# Greasy Helices Among Charges: Questions at a Nanobody Interface

How does a binder cover an oily surface that is studded with charges? That is the problem at this site on bacterial methylglyoxal synthase, the enzyme that turns dihydroxyacetone phosphate into methylglyoxal. The site lies mostly on helices. Alanine, valine, leucine and phenylalanine offer greasy surface, while lysines and aspartates among them ask for polar or charged partners. A side chain that suits one neighbor may offend the next.

The binder is a nanobody, a single antibody domain that reaches its target mainly through three loops, CDR1 to CDR3. No laboratory binding measurement enters this account; every structure and every effect is computed.

Target sequence: MRAPGGIQRPRARFDSGVRTVQTRQRLAIIAHDGKKADLVAFATFNRSRLSEYELVATGATGDLLRDKVGLDVESVTPGPHGGDVQIASRVVEGEVDAVIFLVDPLDKHPHDPDIQTLLRICNVRNVPLATNIATADVLISSPLLEGLRVAS

Starting binder: QVQLQESGGGSVQAGGSLTLSCAASGYTSSIAIMGWFRQAPGKENEGVAAIVIGSGTLTYADSVKGRFTISRDNAKDTVYLRMNSLKPEDTAIYYCASLEFRGGRRDTVDYWGQGTQVTVSS

Modelled complex:
């Protein structure tokens, strides 16, 4: 049972030169099935920091974060290869500021998401990418990322 | 079904130490996370520390990092919370909790212990 924690914040508007809302950094979250326990533990113990981001996730990952952690998370619309392709599209379009993609190196399923495409795109776009819990912890705790997010 | 039993709570002066233990019994093979939560009077339940059973990953609340250590007996379904440098704000009921995945990792089931009181006086 997770307490409701998030205060809903308006999305940023960019249809003119007038800023009408405070923009939060946008964080994308993906986890292989074998890493969903790691994600739940990480998110539970970092809920306050994560709630300061505008969160987007793949379907099942988003469900866990909303239902078990109590985070306000947008779930991408699934495509034929799952939501990781949808996340990659957002990175290409500059709509994501950092990515957490918890990769299970022991996952032997032939339908694994195309993690190579997302990794390549993050490298091309110079978007921070964490592929394990240790790196994710550093990422969301970084003074550089925190400084951009909290900017005051 | 899983049953969790905490022990090791009590009263201690600020700066002191306590070690809590939590033994899991029943159908424990599907437990994915074991950990500790706490609740002070009039406050929400908050996570303290957890261990992911498969990966061994440890997670701590910021307020206890460097002071508390979670560990697991690899031969048993028992986790421990060693609490050092205790402060009055650590006073709470501490609950052992476990999380199990069902339905191909879409459903989760939480199990909770009865709680054990930790009181830290100044």
């Amino acid at each position: 049972m997770r307490a409701p924690g998030g205060i809903q914040r308006p999305r940023a508007r960019f249809d003119s030169g007038v800023r009408t809302v405070q923009t939060r950094q946008r964080l994308a979250i993906i986890a292989h099935d074998g890493k969903k326990a790691d994600l739940v533990a990480f998110a539970t113990f970092n809920r306050s920091r994560l709630s300061e981001y505008e969160l987007v996730a793949t379907g099942a990952t988003g469900d866990l974060l909303r239902d078990k952690v109590g985070l306000d998370v947008e779930s991408v619309t699934p495509g034929p290869h799952g939501g990781d392709v949808q996340i990659a599209s957002r990175v290409v379009e500059g709509e994501v500021d950092a990515v957490i993609f918890l990769v299970d190196p022991l996952d032997k399923h032939p339908h694994d998401p195309d993690i190579q495409t997302l990794l390549r795109i993050c490298n091309v776009r110079n978007v921070p990418l964490a592929t394990n819990i240790a790196t994710a912890d550093v990422l969301i705790s970084s003074p550089l990322l925190e400084g951009l997010r909290v900017a005051s | 079904q899983v049953q969790l039993q905490e022990s090791g709570g009590g009263s201690v002066q600020a700066g002191g130490s306590l070690t809590l233990s939590c033994a899991a019994s029943g159908y424990t093979s599907s437990i994915a996370i074991m950990g500790w939560f706490r609740q002070a009077p009039g406050k929400e339940n908050e996570g303290v520390a957890a261990i992911v059973i498969g990966s061994g990953t440890l997670t701590y609340a910021d307020s206890v990092k460097g002071r508390f250590t979670i560990s697991r007996d690899n031969a048993k379904d028992t986790v421990y919370l060693r609490m050092n440098s205790l402060k009055p704000e650590d006073t709470a009921i501490y609950y052992c909790a476990s999380l199990e995945f069902r339905g191909g990792r879409r459903d989760t089931v939480d199990y909770w212990g009865q709680g054990t009181q930790v009181t830290v006086s100044s």

Residues are numbered sequentially along each chain as shown. The starting binder is the first incumbent. Each design modifies the current incumbent and replaces it only if predicted to be better.

## 1. S55R in CDR2

Ser55 of the binder hydrogen-bonds to the target's Asp38. The substitution S55R puts a long, positive side chain there instead. Would the S55R variant outcompete the incumbent for the target?

Prediction: No, plausibly it would lose, by a plain margin. The incumbent stays. Arg55 forms a salt bridge with the target's Asp104, but the bond to Asp38 goes. Elsewhere, binder Ile33 loses Ala41 and binder Arg106 loses its salt bridge with Asp63. The new charge pair probably doesn't repay those losses.

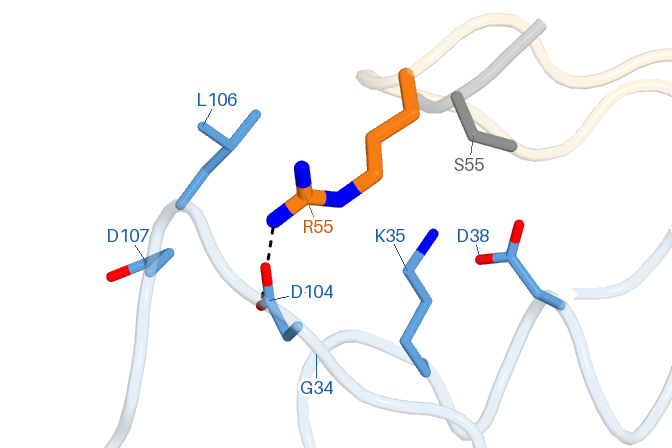
Close-up of S55R, with the old side chain gray, the new one orange and target residues blue, including Asp38 and Asp104. These views use one predicted model apiece and draw its polar contacts as dashes; a bond that most other predictions lack is treated as absent in the text.

## 2. A50R in CDR2

Binder Ala50 is small and rests against the target's Phe45. The substitution A50R replaces it with something much larger and charged. Would you expect A50R to help this binder engage the target?

Prediction: No, it should hinder engagement, and severely. The incumbent stays. The model finds no arrangement it can trust, so there are no new contacts to read. A likely reason is that a bulky charged group is a poor replacement for a small greasy one beside an aromatic ring.

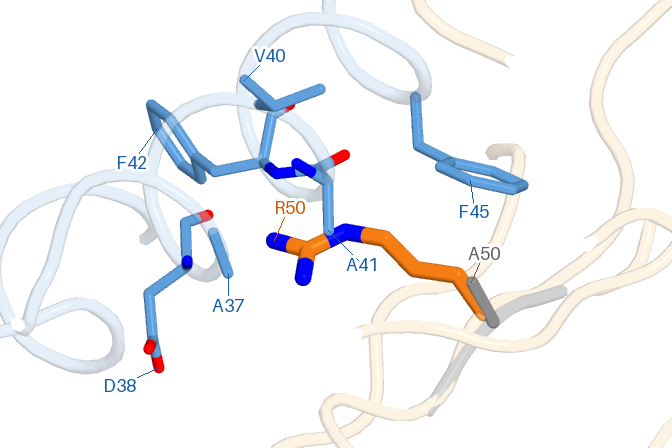
Close-up of A50R, laid onto the earlier design's pose, with target residues including Ala41, Phe42 and Phe45.

## 3. I33V in CDR1

Binder Ile33 packs against three target residues: Ala37, Val40 and Ala41. The substitution I33V keeps the greasy character but trims the side chain by one carbon. Weaker or stronger: the binder with I33V?

Prediction: Weaker, plainly so. The incumbent stays. Val33 keeps only Ala37, and binder Arg106 also loses its salt bridge with the target's Asp63. The shorter side chain probably covers too little of the greasy surface.

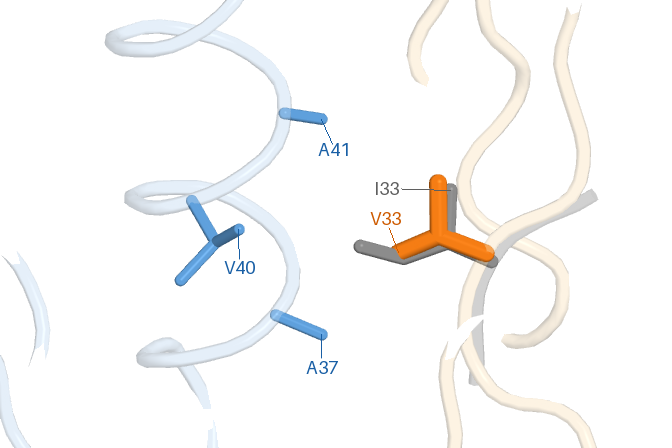
Close-up of I33V, with target residues Ala37, Val40 and Ala41.

## 4. V52Y and T59I in CDR2

Two substitutions arrive together. Binder Val52 packs on the target's Ala37 and Asp38, and V52Y makes it a large aromatic. Binder Thr59 packs on Phe45, and T59I makes it wholly greasy. Would the V52Y, T59I variant outcompete the incumbent?

Prediction: No, plausibly it would lose, and by a wide margin. The incumbent stays. Neither new side chain has a reliably modelled position. The pair was changed at once, so the blame can't be assigned to either one here.

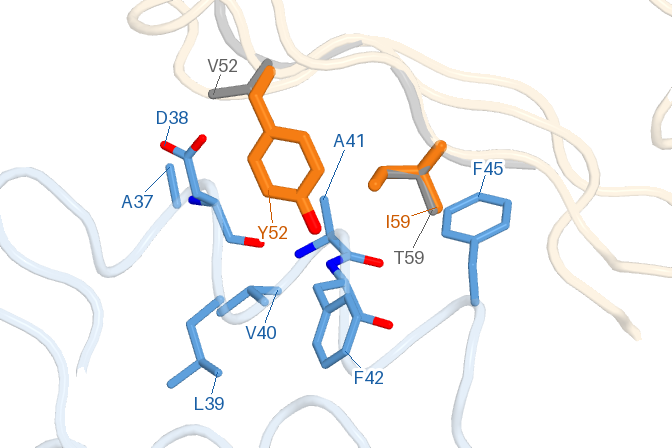
Close-up of V52Y and T59I, laid onto the earlier design's pose, with target residues including Ala37, Asp38 and Phe45.

## 5. T57Y and T59W in CDR2

Binder Thr57 hydrogen-bonds to the target's Asp38 and packs on Ile133, while Thr59 again sits on Phe45. T57Y and T59W install two large aromatics. Would you expect them to help this binder engage the target?

Prediction: No, the pair should hinder engagement, to a plain degree. The incumbent stays. Tyr57 still packs on Ile133 but loses the bond to Asp38, and Trp59 still meets Phe45. The whole binder shifts, however. The backbone of Glu100 gains a hydrogen bond to the target's Lys68, while Ile33 loses Ala37, Phe37 loses Thr44 and Thr108 loses its hydrogen bond to Lys68. The combined bulk may be what displaces the binder, though which aromatic matters more is unresolved.

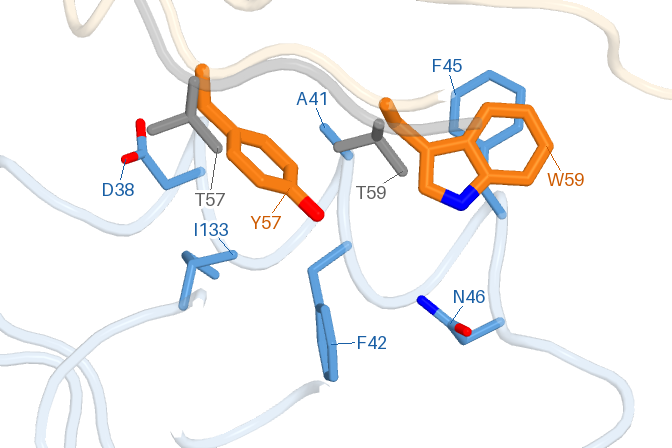
Close-up of T57Y and T59W, with target residues including Asp38, Phe45 and Ile133.

## 6. V52L and T59S in CDR2

The same two positions as in the fourth design, now with gentler substitutions: V52L adds one carbon to the residue on Ala37 and Asp38, and T59S removes one from the residue on Phe45. Weaker or stronger: the binder with V52L and T59S?

Prediction: Weaker, by a large margin. The incumbent stays. Once more the model gives no dependable placement for either residue. Small changes in size may matter here, but the pair leaves open which one does the harm.

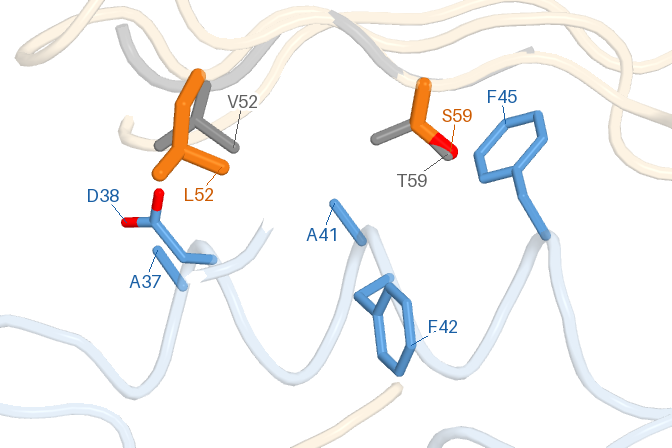
Close-up of V52L and T59S, laid onto the earlier design's pose, with target residues including Ala37, Asp38 and Phe45.

## 7. V52F in CDR2 and T108D in CDR3

Binder Val52 still covers Ala37 and Asp38. Binder Thr108 hydrogen-bonds to the target's Lys68 and packs on it. V52F brings in an aromatic, and T108D offers the lysine an opposite charge. Would the V52F, T108D variant outcompete the incumbent?

Prediction: No, plausibly it would lose, and heavily. The incumbent stays. No trustworthy arrangement emerges, so the hoped-for attraction between Asp108 and Lys68 can't be confirmed. The two effects can't be separated.

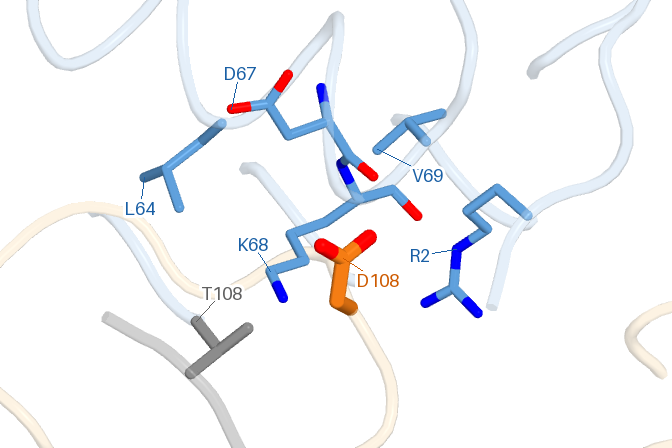
Close-up of T108D, laid onto the earlier design's pose, with target residues including Leu64, Asp67 and Lys68.

## 8. R105G in CDR3

Binder Arg105 packs on the target's Asp33. The substitution R105G removes the side chain altogether. Would you expect R105G to help this binder engage the target?

Prediction: Yes, it should help, plainly. This design becomes the incumbent, and Gly105 is carried forward. Yet Gly105 makes no lasting contact with the target, and Arg106 loses its salt bridge with Asp63. The listed contacts only shrink, so they don't explain the gain.

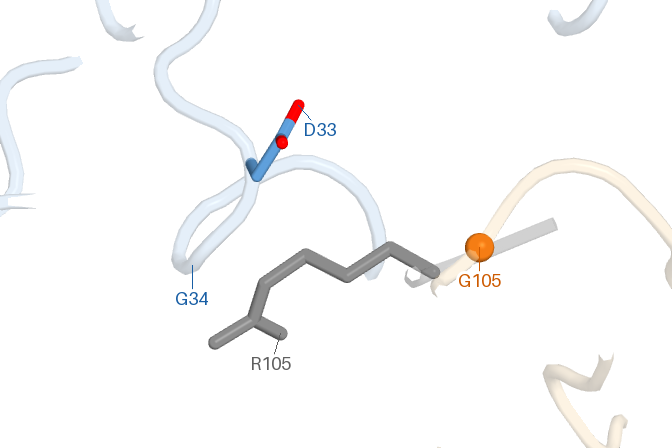
Close-up of R105G, with target residues Asp33 and Gly34.

## 9. S55M in CDR2

Back to binder Ser55 and its hydrogen bond to the target's Asp38. S55M swaps the small polar side chain for a longer, greasy one. Weaker or stronger: the binder with S55M?

Prediction: Weaker, by a large margin. The incumbent stays. Met55 merely grazes the target's Lys35, and the bond to Asp38 is gone. Methionine is a poor stand-in for serine's polar group, which probably matters next to a charged aspartate.

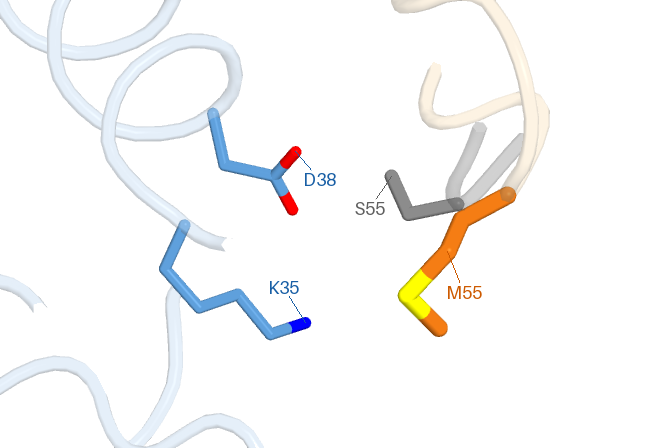
Close-up of S55M, with target residues Lys35 and Asp38.

## 10. V52T in CDR2 and T108V in CDR3

This design trades character at two places. V52T makes the residue on Ala37 and Asp38 polar, and T108V makes the residue bonded to Lys68 greasy. Would the V52T, T108V variant outcompete the incumbent?

Prediction: No, plausibly it would lose, by a plain margin. The incumbent stays. Thr52 gains a hydrogen bond to Asp38 and still packs on it, but loses Ala37. Val108 packs on the target's Leu64 and Lys68, and its backbone hydrogen-bonds to Lys68. With so much contact kept, the contacts explain the loss only weakly; the missing cover over Ala37 may contribute.

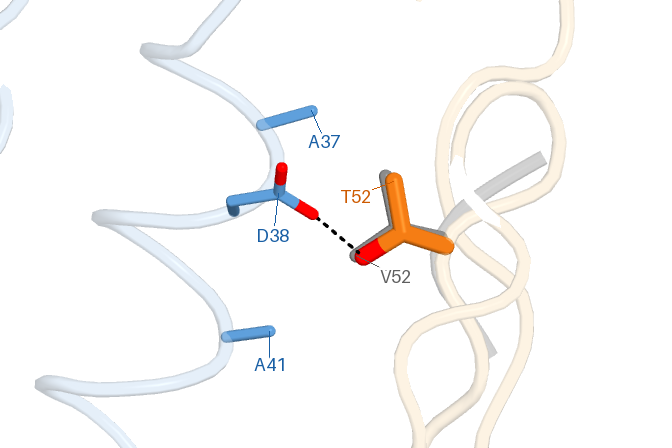
Close-up of V52T, with target residues Ala37, Asp38 and Ala41.

## 11. V52R in CDR2

Now binder Val52 changes alone. V52R puts a positive charge near the target's Asp38, but also a long polar chain where valine covers Ala37. Would you expect V52R to help this binder engage the target?

Prediction: No, it should hinder engagement, and severely. The incumbent stays. No dependable arrangement is found. Arginine is probably too large and too polar for this spot, whatever attraction Asp38 offers.

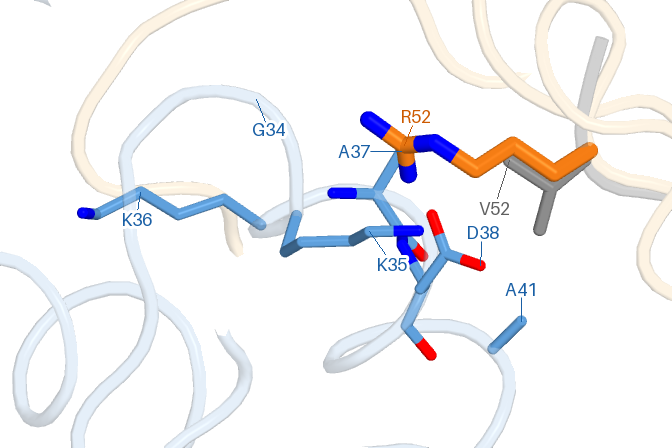
Close-up of V52R, laid onto the earlier design's pose, with target residues including Lys35, Ala37 and Asp38.

## 12. F101I and T108S in CDR3

Binder Phe101 packs on the target's Lys36 and Ala37, and Thr108 hydrogen-bonds to Lys68 and packs on it. F101I and T108S make both side chains smaller. Weaker or stronger: the binder with F101I and T108S?

Prediction: Stronger, plainly. This design becomes the incumbent, carrying Ile101 and Ser108 forward. Ile101 keeps Ala37, while Ser108 only skims Leu64 and Lys68. The backbone of Gly104 gains a hydrogen bond to the target's Lys36, though binder Asp62 loses its salt bridge with Arg49. Smaller side chains may let the loop settle better, but the pair doesn't show which one helps.

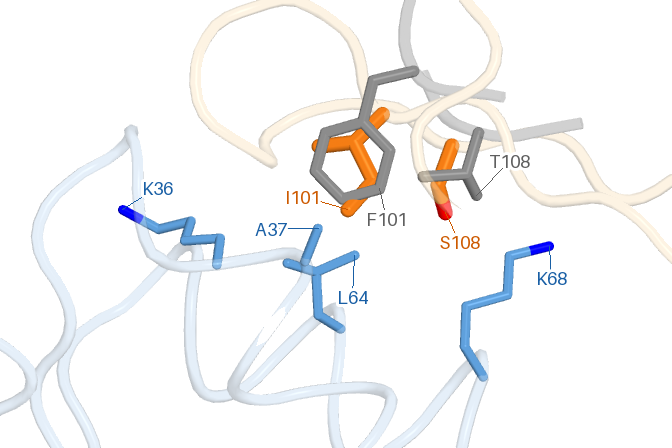
Close-up of F101I and T108S, with target residues Lys36, Ala37, Leu64 and Lys68.

## 13. E100V in CDR3

Binder Glu100 has no lasting contact with the target. E100V exchanges its negative charge for a small greasy group. Would the E100V variant outcompete the incumbent?

Prediction: Plausibly not; they look evenly matched. The incumbent stays, with Glu100. Val100 makes no lasting contact either, which fits the lack of effect.

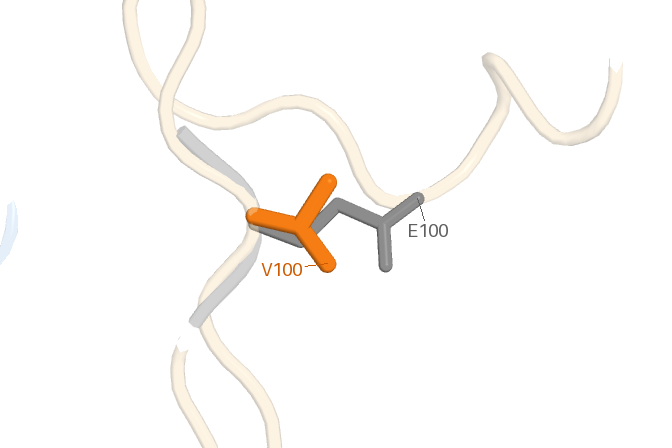
Close-up of E100V, where no target residue is close enough to be drawn.

## 14. G105L in CDR3

In the incumbent, binder Gly105 lightly brushes the target's Lys36, Ala60 and Leu64. G105L offers a greasy side chain to that neighborhood. Would you expect G105L to help this binder engage the target?

Prediction: No, it should hinder engagement, and severely. The incumbent stays. Leu105 does pack on the target's Asp63 and Leu64, but the backbone bond from Gly104 to Lys36 disappears. The added bulk probably disturbs the loop more than its contacts repay.

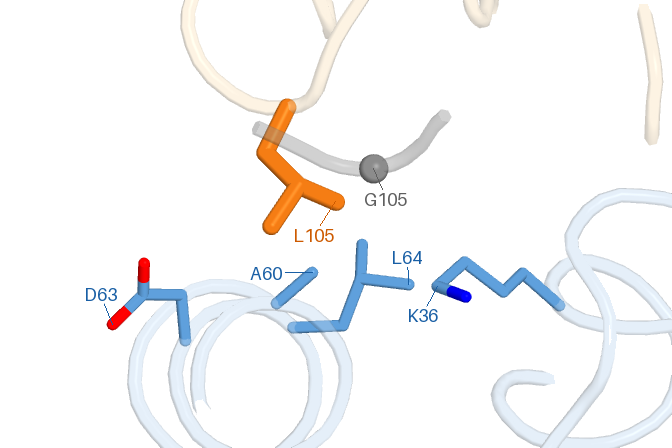
Close-up of G105L, with target residues Lys36, Ala60, Asp63 and Leu64.

## 15. T57Y in CDR2 and E100V in CDR3

T57Y returns, this time without a tryptophan at 59 and on a changed CDR3. Binder Thr57 now only grazes the target's Asp38. E100V comes with it, at a position that touches nothing. Weaker or stronger: the binder with T57Y and E100V?

Prediction: Stronger, plainly. This design becomes the incumbent, carrying Tyr57 and Val100 forward. Tyr57 packs on the target's Asp38, Ala41, Phe42 and Ile133, and binder Thr59 gains Ala41. Val100 still touches nothing, and E100V alone made no difference to this same incumbent, so the gain most likely comes from the broad aromatic ring of Tyr57.

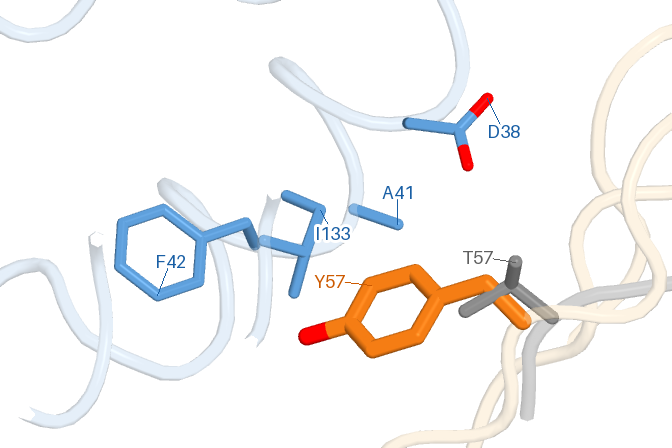
Close-up of T57Y, with target residues Asp38, Ala41, Phe42 and Ile133.

## 16. Y57T in CDR2 and G105R in CDR3

This design restores two starting residues. Y57T removes the ring that packs on Asp38, Ala41, Phe42 and Ile133, and G105R replaces the glycine that brushes Lys36, Ala60 and Leu64. Would the Y57T, G105R variant outcompete the incumbent?

Prediction: No, plausibly it would lose, and heavily. The incumbent stays. Thr57 regains a hydrogen bond to Asp38, but Arg105 finds no lasting partner. Thr59 loses Ala41, and the backbone of Gly104 loses Lys36. One hydrogen bond probably can't replace that much packing, though the two substitutions share the blame.

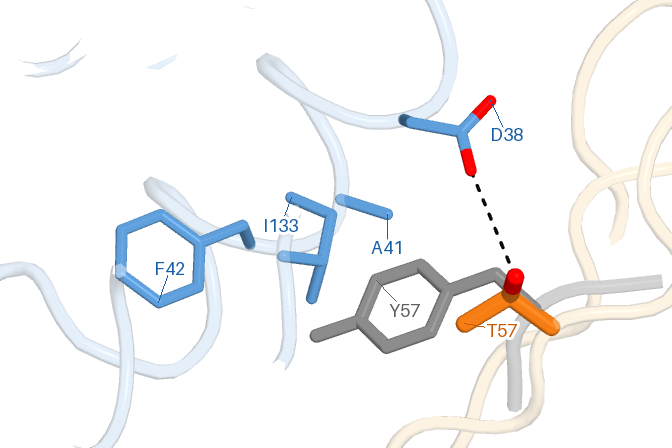
Close-up of Y57T, with target residues Asp38, Ala41, Phe42 and Ile133.

## 17. A32N in CDR1 and T59I in CDR2

Binder Ala32 just grazes the target's Ala37, and Thr59 packs on Ala41 and Phe45. A32N adds a polar group, and T59I a greasier one. Would you expect them to help this binder engage the target?

Prediction: No, engagement seems unaffected. The incumbent stays. Asn32 and Ile59 keep the contacts of the residues they replace. Ile101 also gains Lys36, and Arg106 gains Ala60 and a salt bridge with Asp63, yet the prediction doesn't improve. The contacts don't explain why.

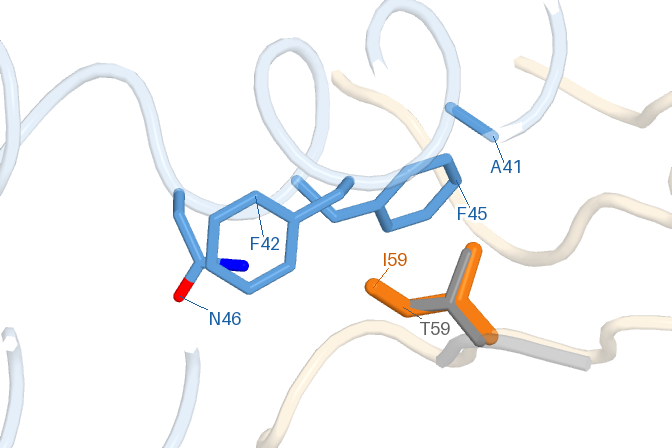
Close-up of T59I, with target residues Ala41, Phe42, Phe45 and Asn46.

## 18. T59V in CDR2

Binder Thr59 still packs on the target's Ala41 and Phe45. T59V changes its polarity but hardly its size. Weaker or stronger: the binder with T59V?

Prediction: Neither. The incumbent stays, with Thr59. Val59 packs on the same two residues, which suggests that shape counts for more than the hydroxyl here.

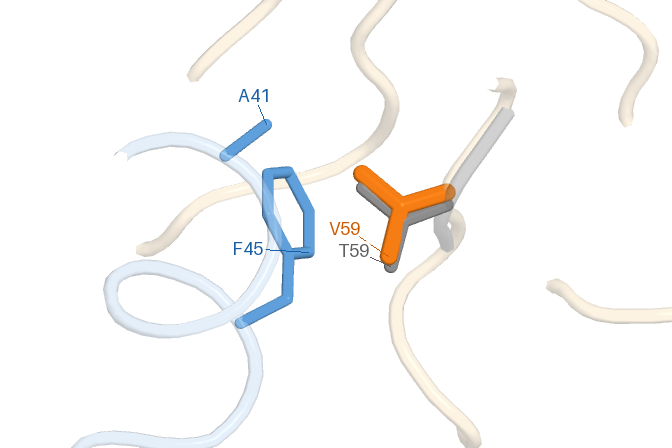
Close-up of T59V, with target residues Ala41 and Phe45.

## What this target wants from a binder

The best design overall is the one that brought in T57Y and E100V, on top of R105G, F101I and T108S. It is predicted to be far better than the starting binder.

Final binder: QVQLQESGGGSVQAGGSLTLSCAASGYTSSIAIMGWFRQAPGKENEGVAAIVIGSGYLTYADSVKGRFTISRDNAKDTVYLRMNSLKPEDTAIYYCASLVIRGGGRDSVDYWGQGTQVTVSS

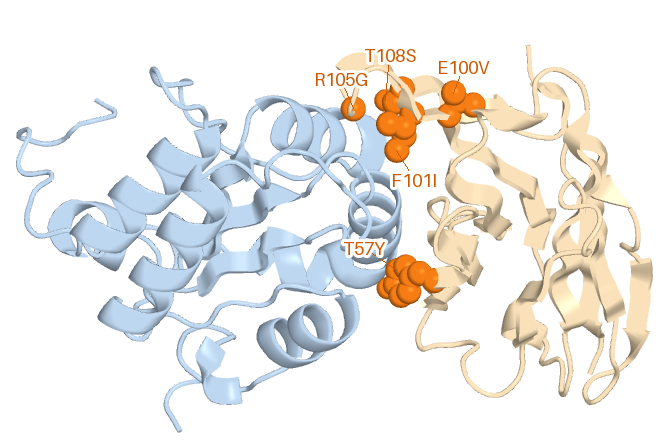
The whole final complex, with the target pale blue, the binder pale orange and the side chains that differ from the start shown as orange spheres.

The predictions favor a CDR2 that fits closely. Position 57 wants a broad aromatic: tyrosine covers Asp38, Ala41, Phe42 and Ile133 of the target, though it failed to help when paired with a tryptophan at 59. Position 52 wants valine. Arginine alone is far worse there, and every pairing that changed this residue also lost. Position 55 wants serine, small and polar beside Asp38, and position 50 wants a small residue such as alanine against Phe45; arginine does poorly at both. Position 59 is more forgiving, since threonine, valine and probably isoleucine serve equally well in the final setting.

In CDR1, position 33 wants the full reach of isoleucine over Ala37, Val40 and Ala41.

In CDR3, the predictions favor glycine at 105, with arginine and leucine best avoided. Isoleucine at 101 and serine at 108 do well together, but their separate merits are unknown. The backbone of Gly104 bonds to Lys36 in the final model, while Leu99 packs on Val40 and Lys68, and Asp110 forms a salt bridge with Lys68. Those three positions were never varied, so keeping them is caution, not a tested lesson.

The broader advice is to match size first, and not to count on an added charge or an extra contact: several designs gain one and are still predicted to bind less well.